The target was 3-dehydroquinate dehydratase, an enzyme that converts 3-dehydroquinate to 3-dehydroshikimate.

Target sequence: MSKPVYVLGGPNLNLLGTREPEIYGRDTLEDIHARLRALAGDVAIVARQTNSEGELVSWVQEAARDGRALILNAAAYTHTSIALHDALKTLKIPLIEVHLSNPAAREAFRHVNYVAPVAVGTIAGLGAYGYELALSAALRLSGEARS

Starting minibinder: LPKGYRPFPIKKTSPQIEEKTAYINPKGRWEIDILLKDGTLVYAAAENEEIIEDMFEILVEFLERMKRKQ

This is the structural model for those sequences.
Amino acid sequence: MSKPVYVLGGPNLNLLGTREPEIYGRDTLEDIHARLRALAGDVAIVARQTNSEGELVSWVQEAARDGRALILNAAAYTHTSIALHDALKTLKIPLIEVHLSNPAAREAFRHVNYVAPVAVGTIAGLGAYGYELALSAALRLSGEARS
Amino acid sequence: LPKGYRPFPIKKTSPQIEEKTAYINPKGRWEIDILLKDGTLVYAAAENEEIIEDMFEILVEFLERMKRKQ
């Protein structure tokens, strides 16, 4: 009935939890998505990951039409994709940016970041918990579905 | 604080927070830099005070949950 929250992931996030767990933790992306669905209650979660810039752009366009909020970890495309930035500028729903790591995410945010300028909120450095924080914010900001 | 930045108060804290700096940047964005006692650097930002305060409250709740595992 209400529109879903979109949770979109960029390149290499499918490796989370299986490689370099000392750095990125042991939660897989699937673990994170399941936790978000549990926390969202009756609100549907559309959770996807891709290594393709074009596919990510197309999914942002889908979220703009069909979603109530977007949670985005664009990974490397955060720093490189003007195409993603242009798609994000069309959003009329809240966009919350998430980054997993602390020093690299902060450094990248400070230099070149094509997502942060169009996001209502940014969370970096909390690993998987950053997604839970983002979901709470997304639900509050898109609460216009209240009736 | 660098030129153009303005501090704002944020009262909640946690034993796991070593230092926090809450400020409004020159473009009006609400930001918090948080250093945890384990050395983790956390950054949160939001377009208004209500959002940044909600995000920080949720963060404190997460930190309290993690403290139980100490």

The site centred on a target strand, G121 to A124, with neighbouring loops and a helical face running from Y129 to L141. The binder's third strand paired with that strand through backbone hydrogen bonds, while its helix lay against the helical face. The binder had 70 residues, so every residue numbered above 100 here belongs to the target. All structures and changes in binding were computed predictions, and none was checked by measurement. The starting design served as the current lead until a variant outranked it.

Trial 1 combined Y to H at position 43 with M to L at position 55 and ranked about level with the start. H43 kept the backbone hydrogen bond to A124 but lost the tyrosine's packing against F109 and T122. In the helix, L55 only grazed I123, where methionine had packed. Neither substitution was kept.

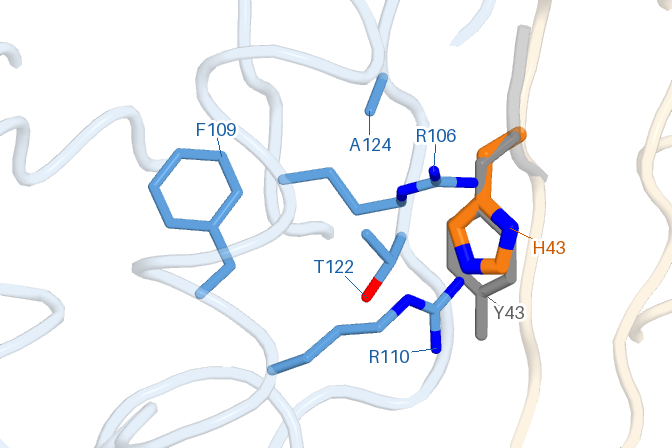
Y to H at position 43, with the old side chain gray, the new one orange, and target residues including F109, T122 and A124 blue. The close-ups each come from a single predicted structure, whose polar contacts are dashed; the text goes by what most predictions agree on, which may be fewer bonds.

Trial 2, Y to Q at position 43 with R to W at position 65, ranked far lower. Y43 had rested against F109 and T122, while R65 in the helix had only brushed Y129 and E132. The variant could not be placed reliably, so there were no new contacts to explain the drop.

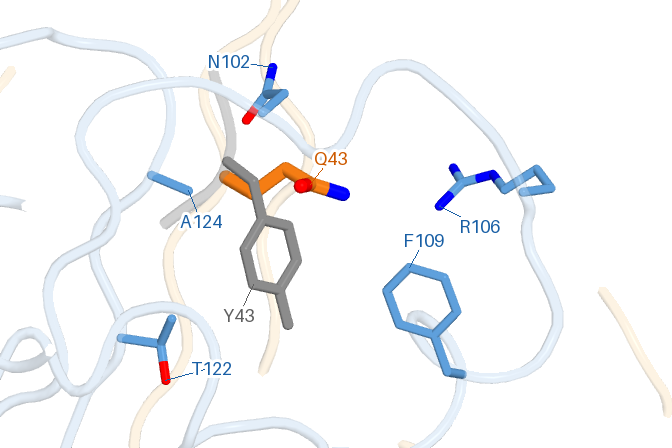
Y to Q at position 43, near target F109, T122 and A124.

In trial 3, Y to E at position 23 and F to L at position 62 ranked lower. Y23, in the first strand, had made no consistent target contact, whereas F62 had reached Y129, E132 and L133 from the helix. Losing that aromatic surface may have mattered, but the new binding geometry was uncertain.

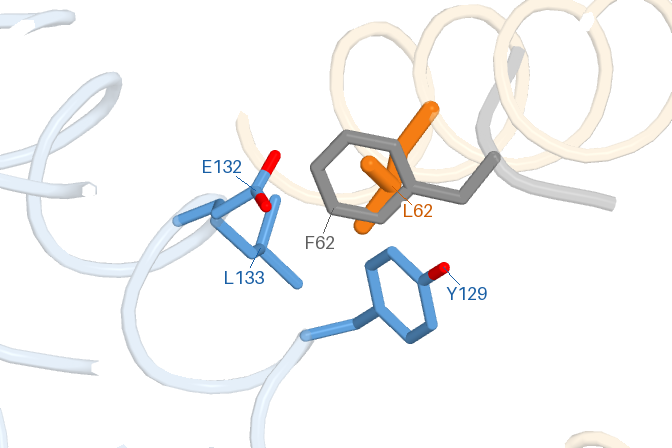
F to L at position 62, beside target Y129, E132 and L133.

Trial 4 paired Y to W at position 43 with I to H at position 58 and also ranked lower. I58 had packed against L133 and S136, where a polar ring might fit poorly. Without a dependable model of the complex, neither substitution could be singled out.

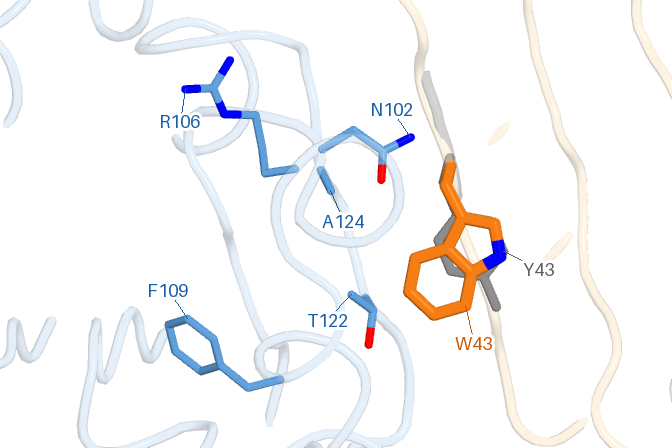
Y to W at position 43, with target N102, F109 and T122.

Trial 5, M to L at position 55 with I to L at position 58, ranked far higher and became the current lead. L55 maintained the packing on I123, while L58 met S136, A137 and R140 where isoleucine had met L133 and S136. Nearby, L59 gained contact with L133 and F62 lost E132. Leucine branches farther from the backbone than isoleucine and generally suits helices better, which may have improved the fit. Trial 1 had included L55 without benefit, hinting at position 58 without isolating it.

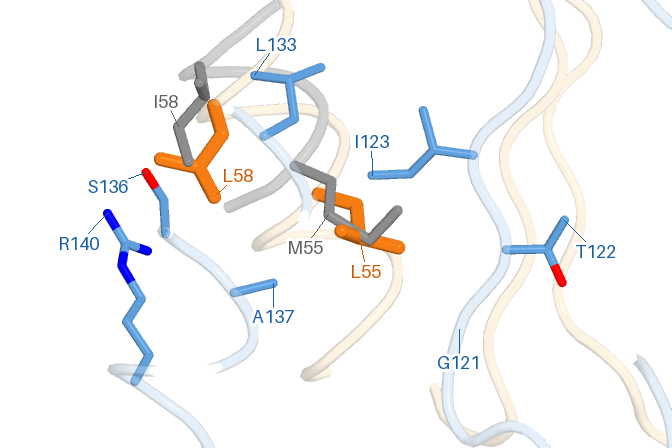
M to L at position 55 and I to L at position 58, facing target I123, L133, S136, A137 and R140.

Trial 6 made a single substitution, A to L at position 44, and ranked higher. The alanine, in the pairing strand, had scarcely reached T122, whereas leucine packed against I123. The gain probably came from covering more of this hydrophobic residue, which L55 also touched. L44 was carried forward.

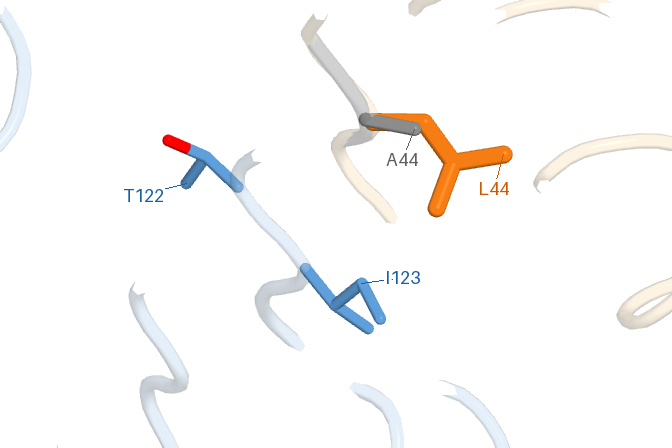
A to L at position 44, beside target T122 and I123.

With T to Q at position 40 and D to L at position 54, trial 7 ranked higher again, and both joined the current lead. Q40 hydrogen-bonded to the backbone of G125, which the shorter threonine had only skimmed. In the helix, L54 exchanged aspartate's salt bridge with R140 for packing against A137, R140 and L141, and I51 gained contact with V120. An exposed salt bridge competes with water, so burying nonpolar surface may have been worth more, although this trial could not separate the two substitutions.

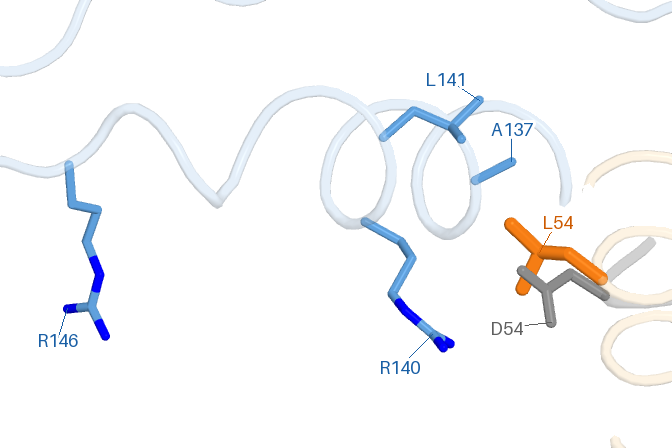
D to L at position 54, among target A137, R140 and L141.

Trial 8, I to Y at position 51 with L to V at position 58, ranked lower than the new current lead. Y51 retained contact with V120 and L141. L58 by now lay against L133, S136 and A137, and the shorter valine failed to reach A137, a plausible cost. The Q40 hydrogen bond to G125 also disappeared.

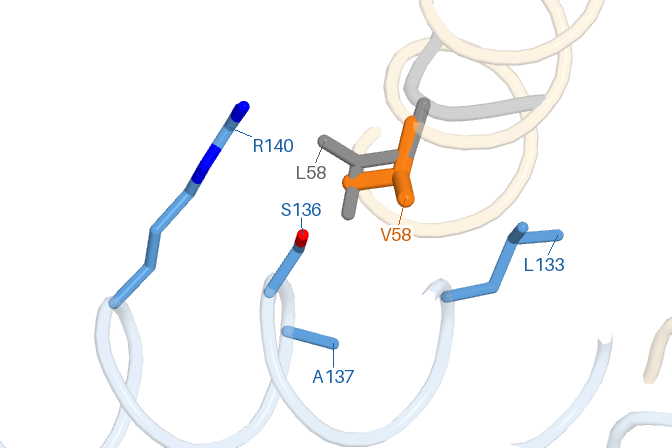
L to V at position 58, facing target L133, S136 and A137.

Trial 9 introduced Y to W at position 43 and L to S at position 59, and the design ranked lower. Tryptophan preserved the contacts with T122 and A124 that tyrosine made in the current lead. Small, polar serine largely gave up leucine's packing on L126 and L133, and R29 lost a hydrogen bond to T122. The contacts pointed toward serine, but W43 had also featured in trial 4 and could not be cleared.

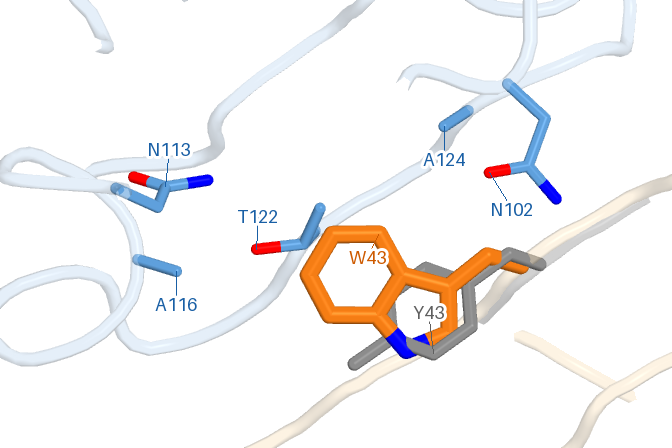
Y to W at position 43, near target A116, T122 and A124.

In trial 10, Q to T at position 40 and Y to H at position 43 left the ranking essentially unchanged. The bond to G125 and the packing on T122 and A124 were lost, as were the R29 bond to T122 and L41 packing on N102. H43 still paired with the A124 backbone, but the contacts did not explain why those losses cost so little.

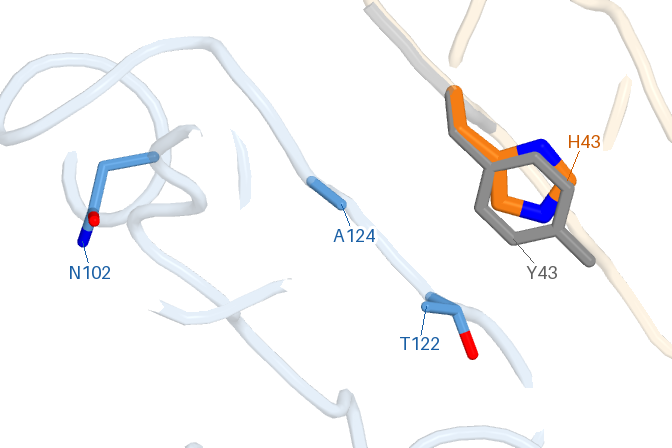
Y to H at position 43, beside target N102, T122 and A124.

Trial 11, V to Y at position 42 with L to V at position 58, ranked lower. Y42 added contact with G125 to the existing one with L126, while V58 again missed A137. Q40 lost its bond to G125, L41 its packing on N102, and I51 its packing on L141. A second decline with V58 suggested that leucine's reach mattered, though valine was never tested alone.

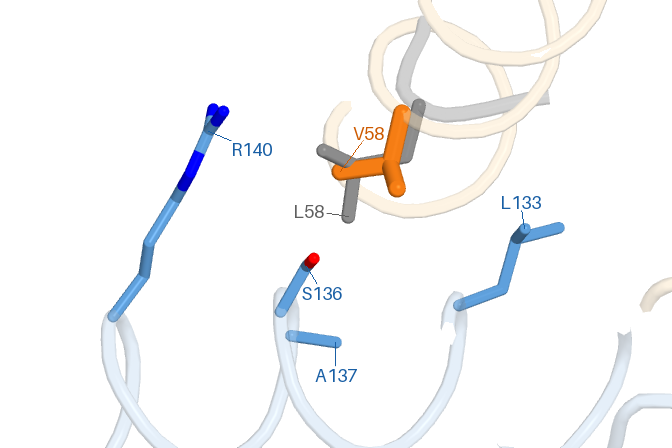
L to V at position 58, with target L133, S136, A137 and R140.

L to P at position 59, the sole substitution in trial 12, ranked far lower. Leucine had packed on L126 and L133, but proline merely grazed Y129. Neighbouring L58 lost S136 and A137, and contacts shifted along the pairing strand too. Proline lacks the backbone NH needed for helical hydrogen bonding, so it probably distorted the helix as well as removing a hydrophobic contact.

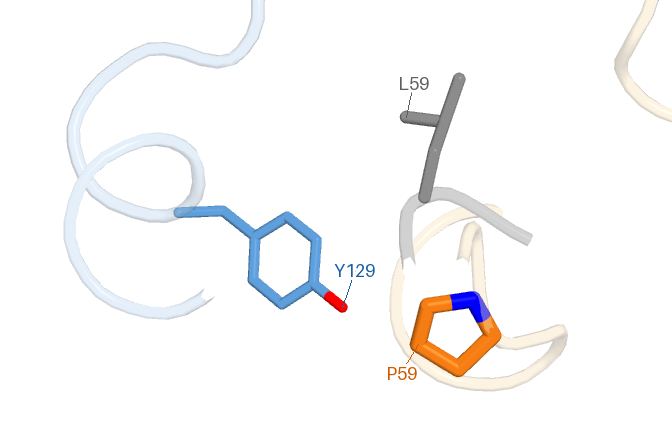
L to P at position 59, near target Y129, with the old binder laid onto the new pose.

Trial 13 combined Q to T at position 40 with L to R at position 41 and ranked about the same as the current lead. R41 kept the backbone hydrogen bond to N102 without leucine's packing on N102 and A104. T40 gave up the G125 bond, and L58 lost contact with L133. The two strand side chains appeared to contribute little at these target loops.

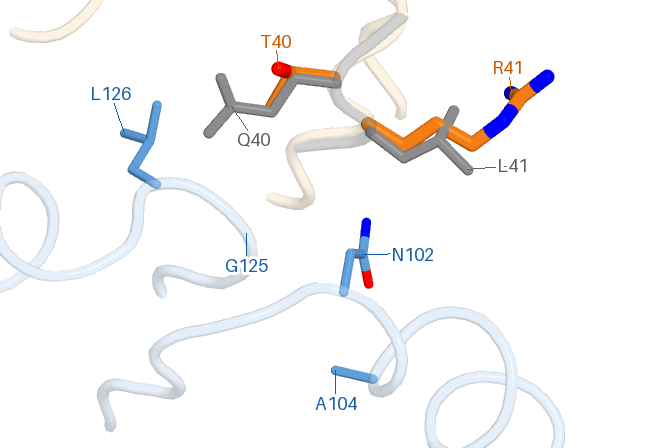
Q to T at position 40 and L to R at position 41, near target N102, A104 and G125.

Trial 14, R to S at position 29 with A to Y at position 45, ranked lower. From the second strand, R29 had hydrogen-bonded to T122 and the backbones of A116 and A119, whereas serine made no lasting contact. Y45 kept its backbone pairing with T122 and added packing on F109, G121 and T122. Losing arginine's long, multi-donor side chain may have outweighed that addition, or tyrosine may itself have fitted poorly.

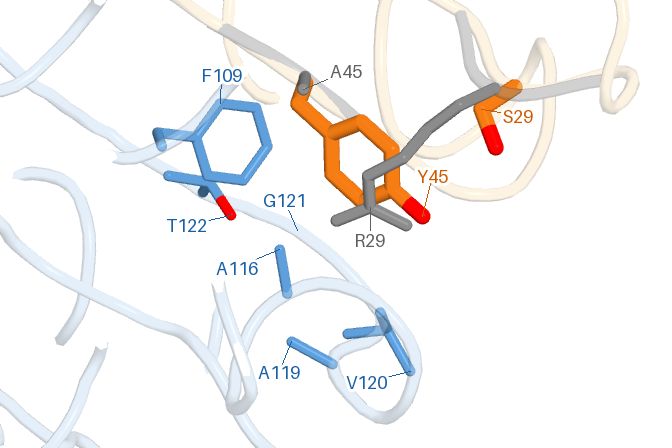
R to S at position 29 and A to Y at position 45, with target F109, A116, A119 and T122.

Trial 15 changed only L to Y at position 41, and the ranking hardly moved. Tyrosine rested on P103, replacing the hydrogen bond to N102 and the packing on N102 and A104. As in trial 13, this position seemed tolerant.

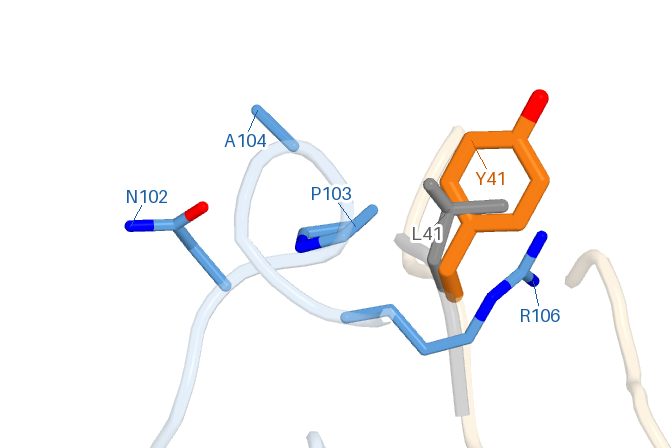
L to Y at position 41, beside target N102, P103 and A104.

In trial 16, R to W at position 29 with V to M at position 42 ranked far lower. Tryptophan lay against A116 and P117 but replaced none of arginine's hydrogen bonds. M42 touched G125 and L126, and, as with Y42, the Q40 bond to G125 and L41 packing on N102 vanished. Both the lost polar network and crowding at position 42 were plausible causes.

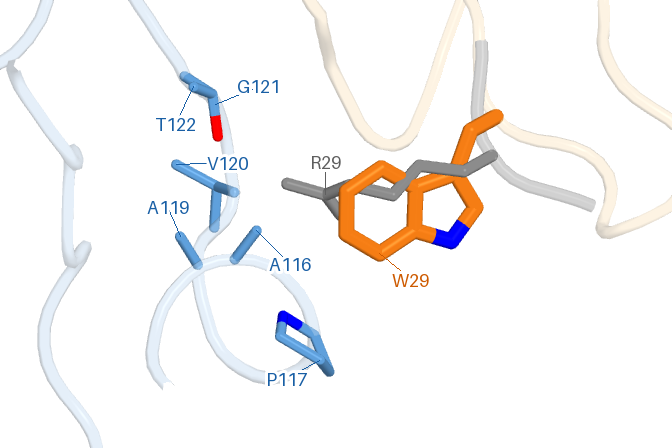
R to W at position 29, near target A116, P117, A119 and T122.

Trial 17, Q to T at position 40 with Y to N at position 43, ranked on a par with the current lead. The G125 bond and tyrosine's packing were lost, while backbone pairing with A124 survived. Restoring T40 had repeatedly cost little, suggesting that L54 drove the gain in trial 7, although each reversal came with another substitution.

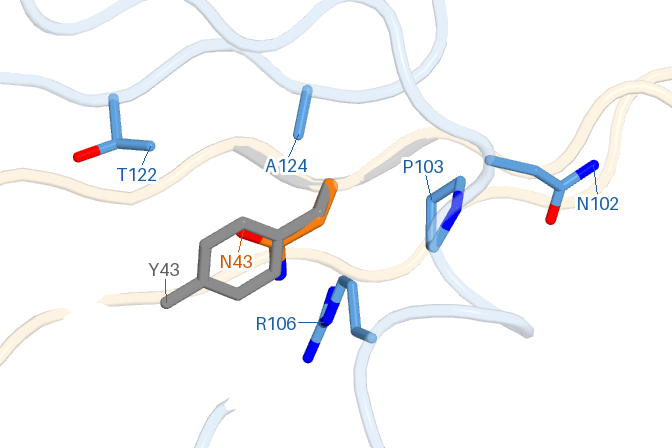
Y to N at position 43, with target N102, T122 and A124.

The best design overall came from trial 7 and carried Q40, L44, L54, L55 and L58. It ranked far higher than the start, and its interface was predicted with confidence.

Final sequence: LPKGYRPFPIKKTSPQIEEKTAYINPKGRWEIDILLKDGQLVYLAAENEEIIELLFELLVEFLERMKRKQ

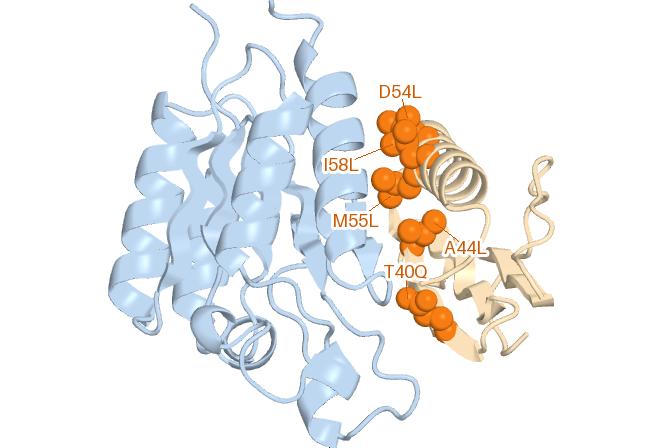
The whole final complex, with the target pale blue, the binder pale orange, and side chains that differ from the start as orange spheres.

The predictions favored a binder that paired with the target strand and packed nonpolar side chains beside it. Backbone hydrogen bonds from positions 43, 45 and 47 held A124, T122 and V120, while leucine at position 44 covered I123. Along the helix, leucines at positions 54, 55, 58 and 59, flanked by I51 and F62, covered the surface formed by I123, L126 and the target helix. Arginine at position 29 and a compact valine at position 42 appeared worth keeping, though the evidence came from paired substitutions. Positions 40 and 41 were more forgiving, and position 43 accepted histidine or asparagine, although variants carrying glutamine or tryptophan there ranked lower. The predictions argued most directly against proline at helix position 59 and, less certainly, against short or polar side chains at positions 58 and 59 or removal of the aromatic ring at position 62.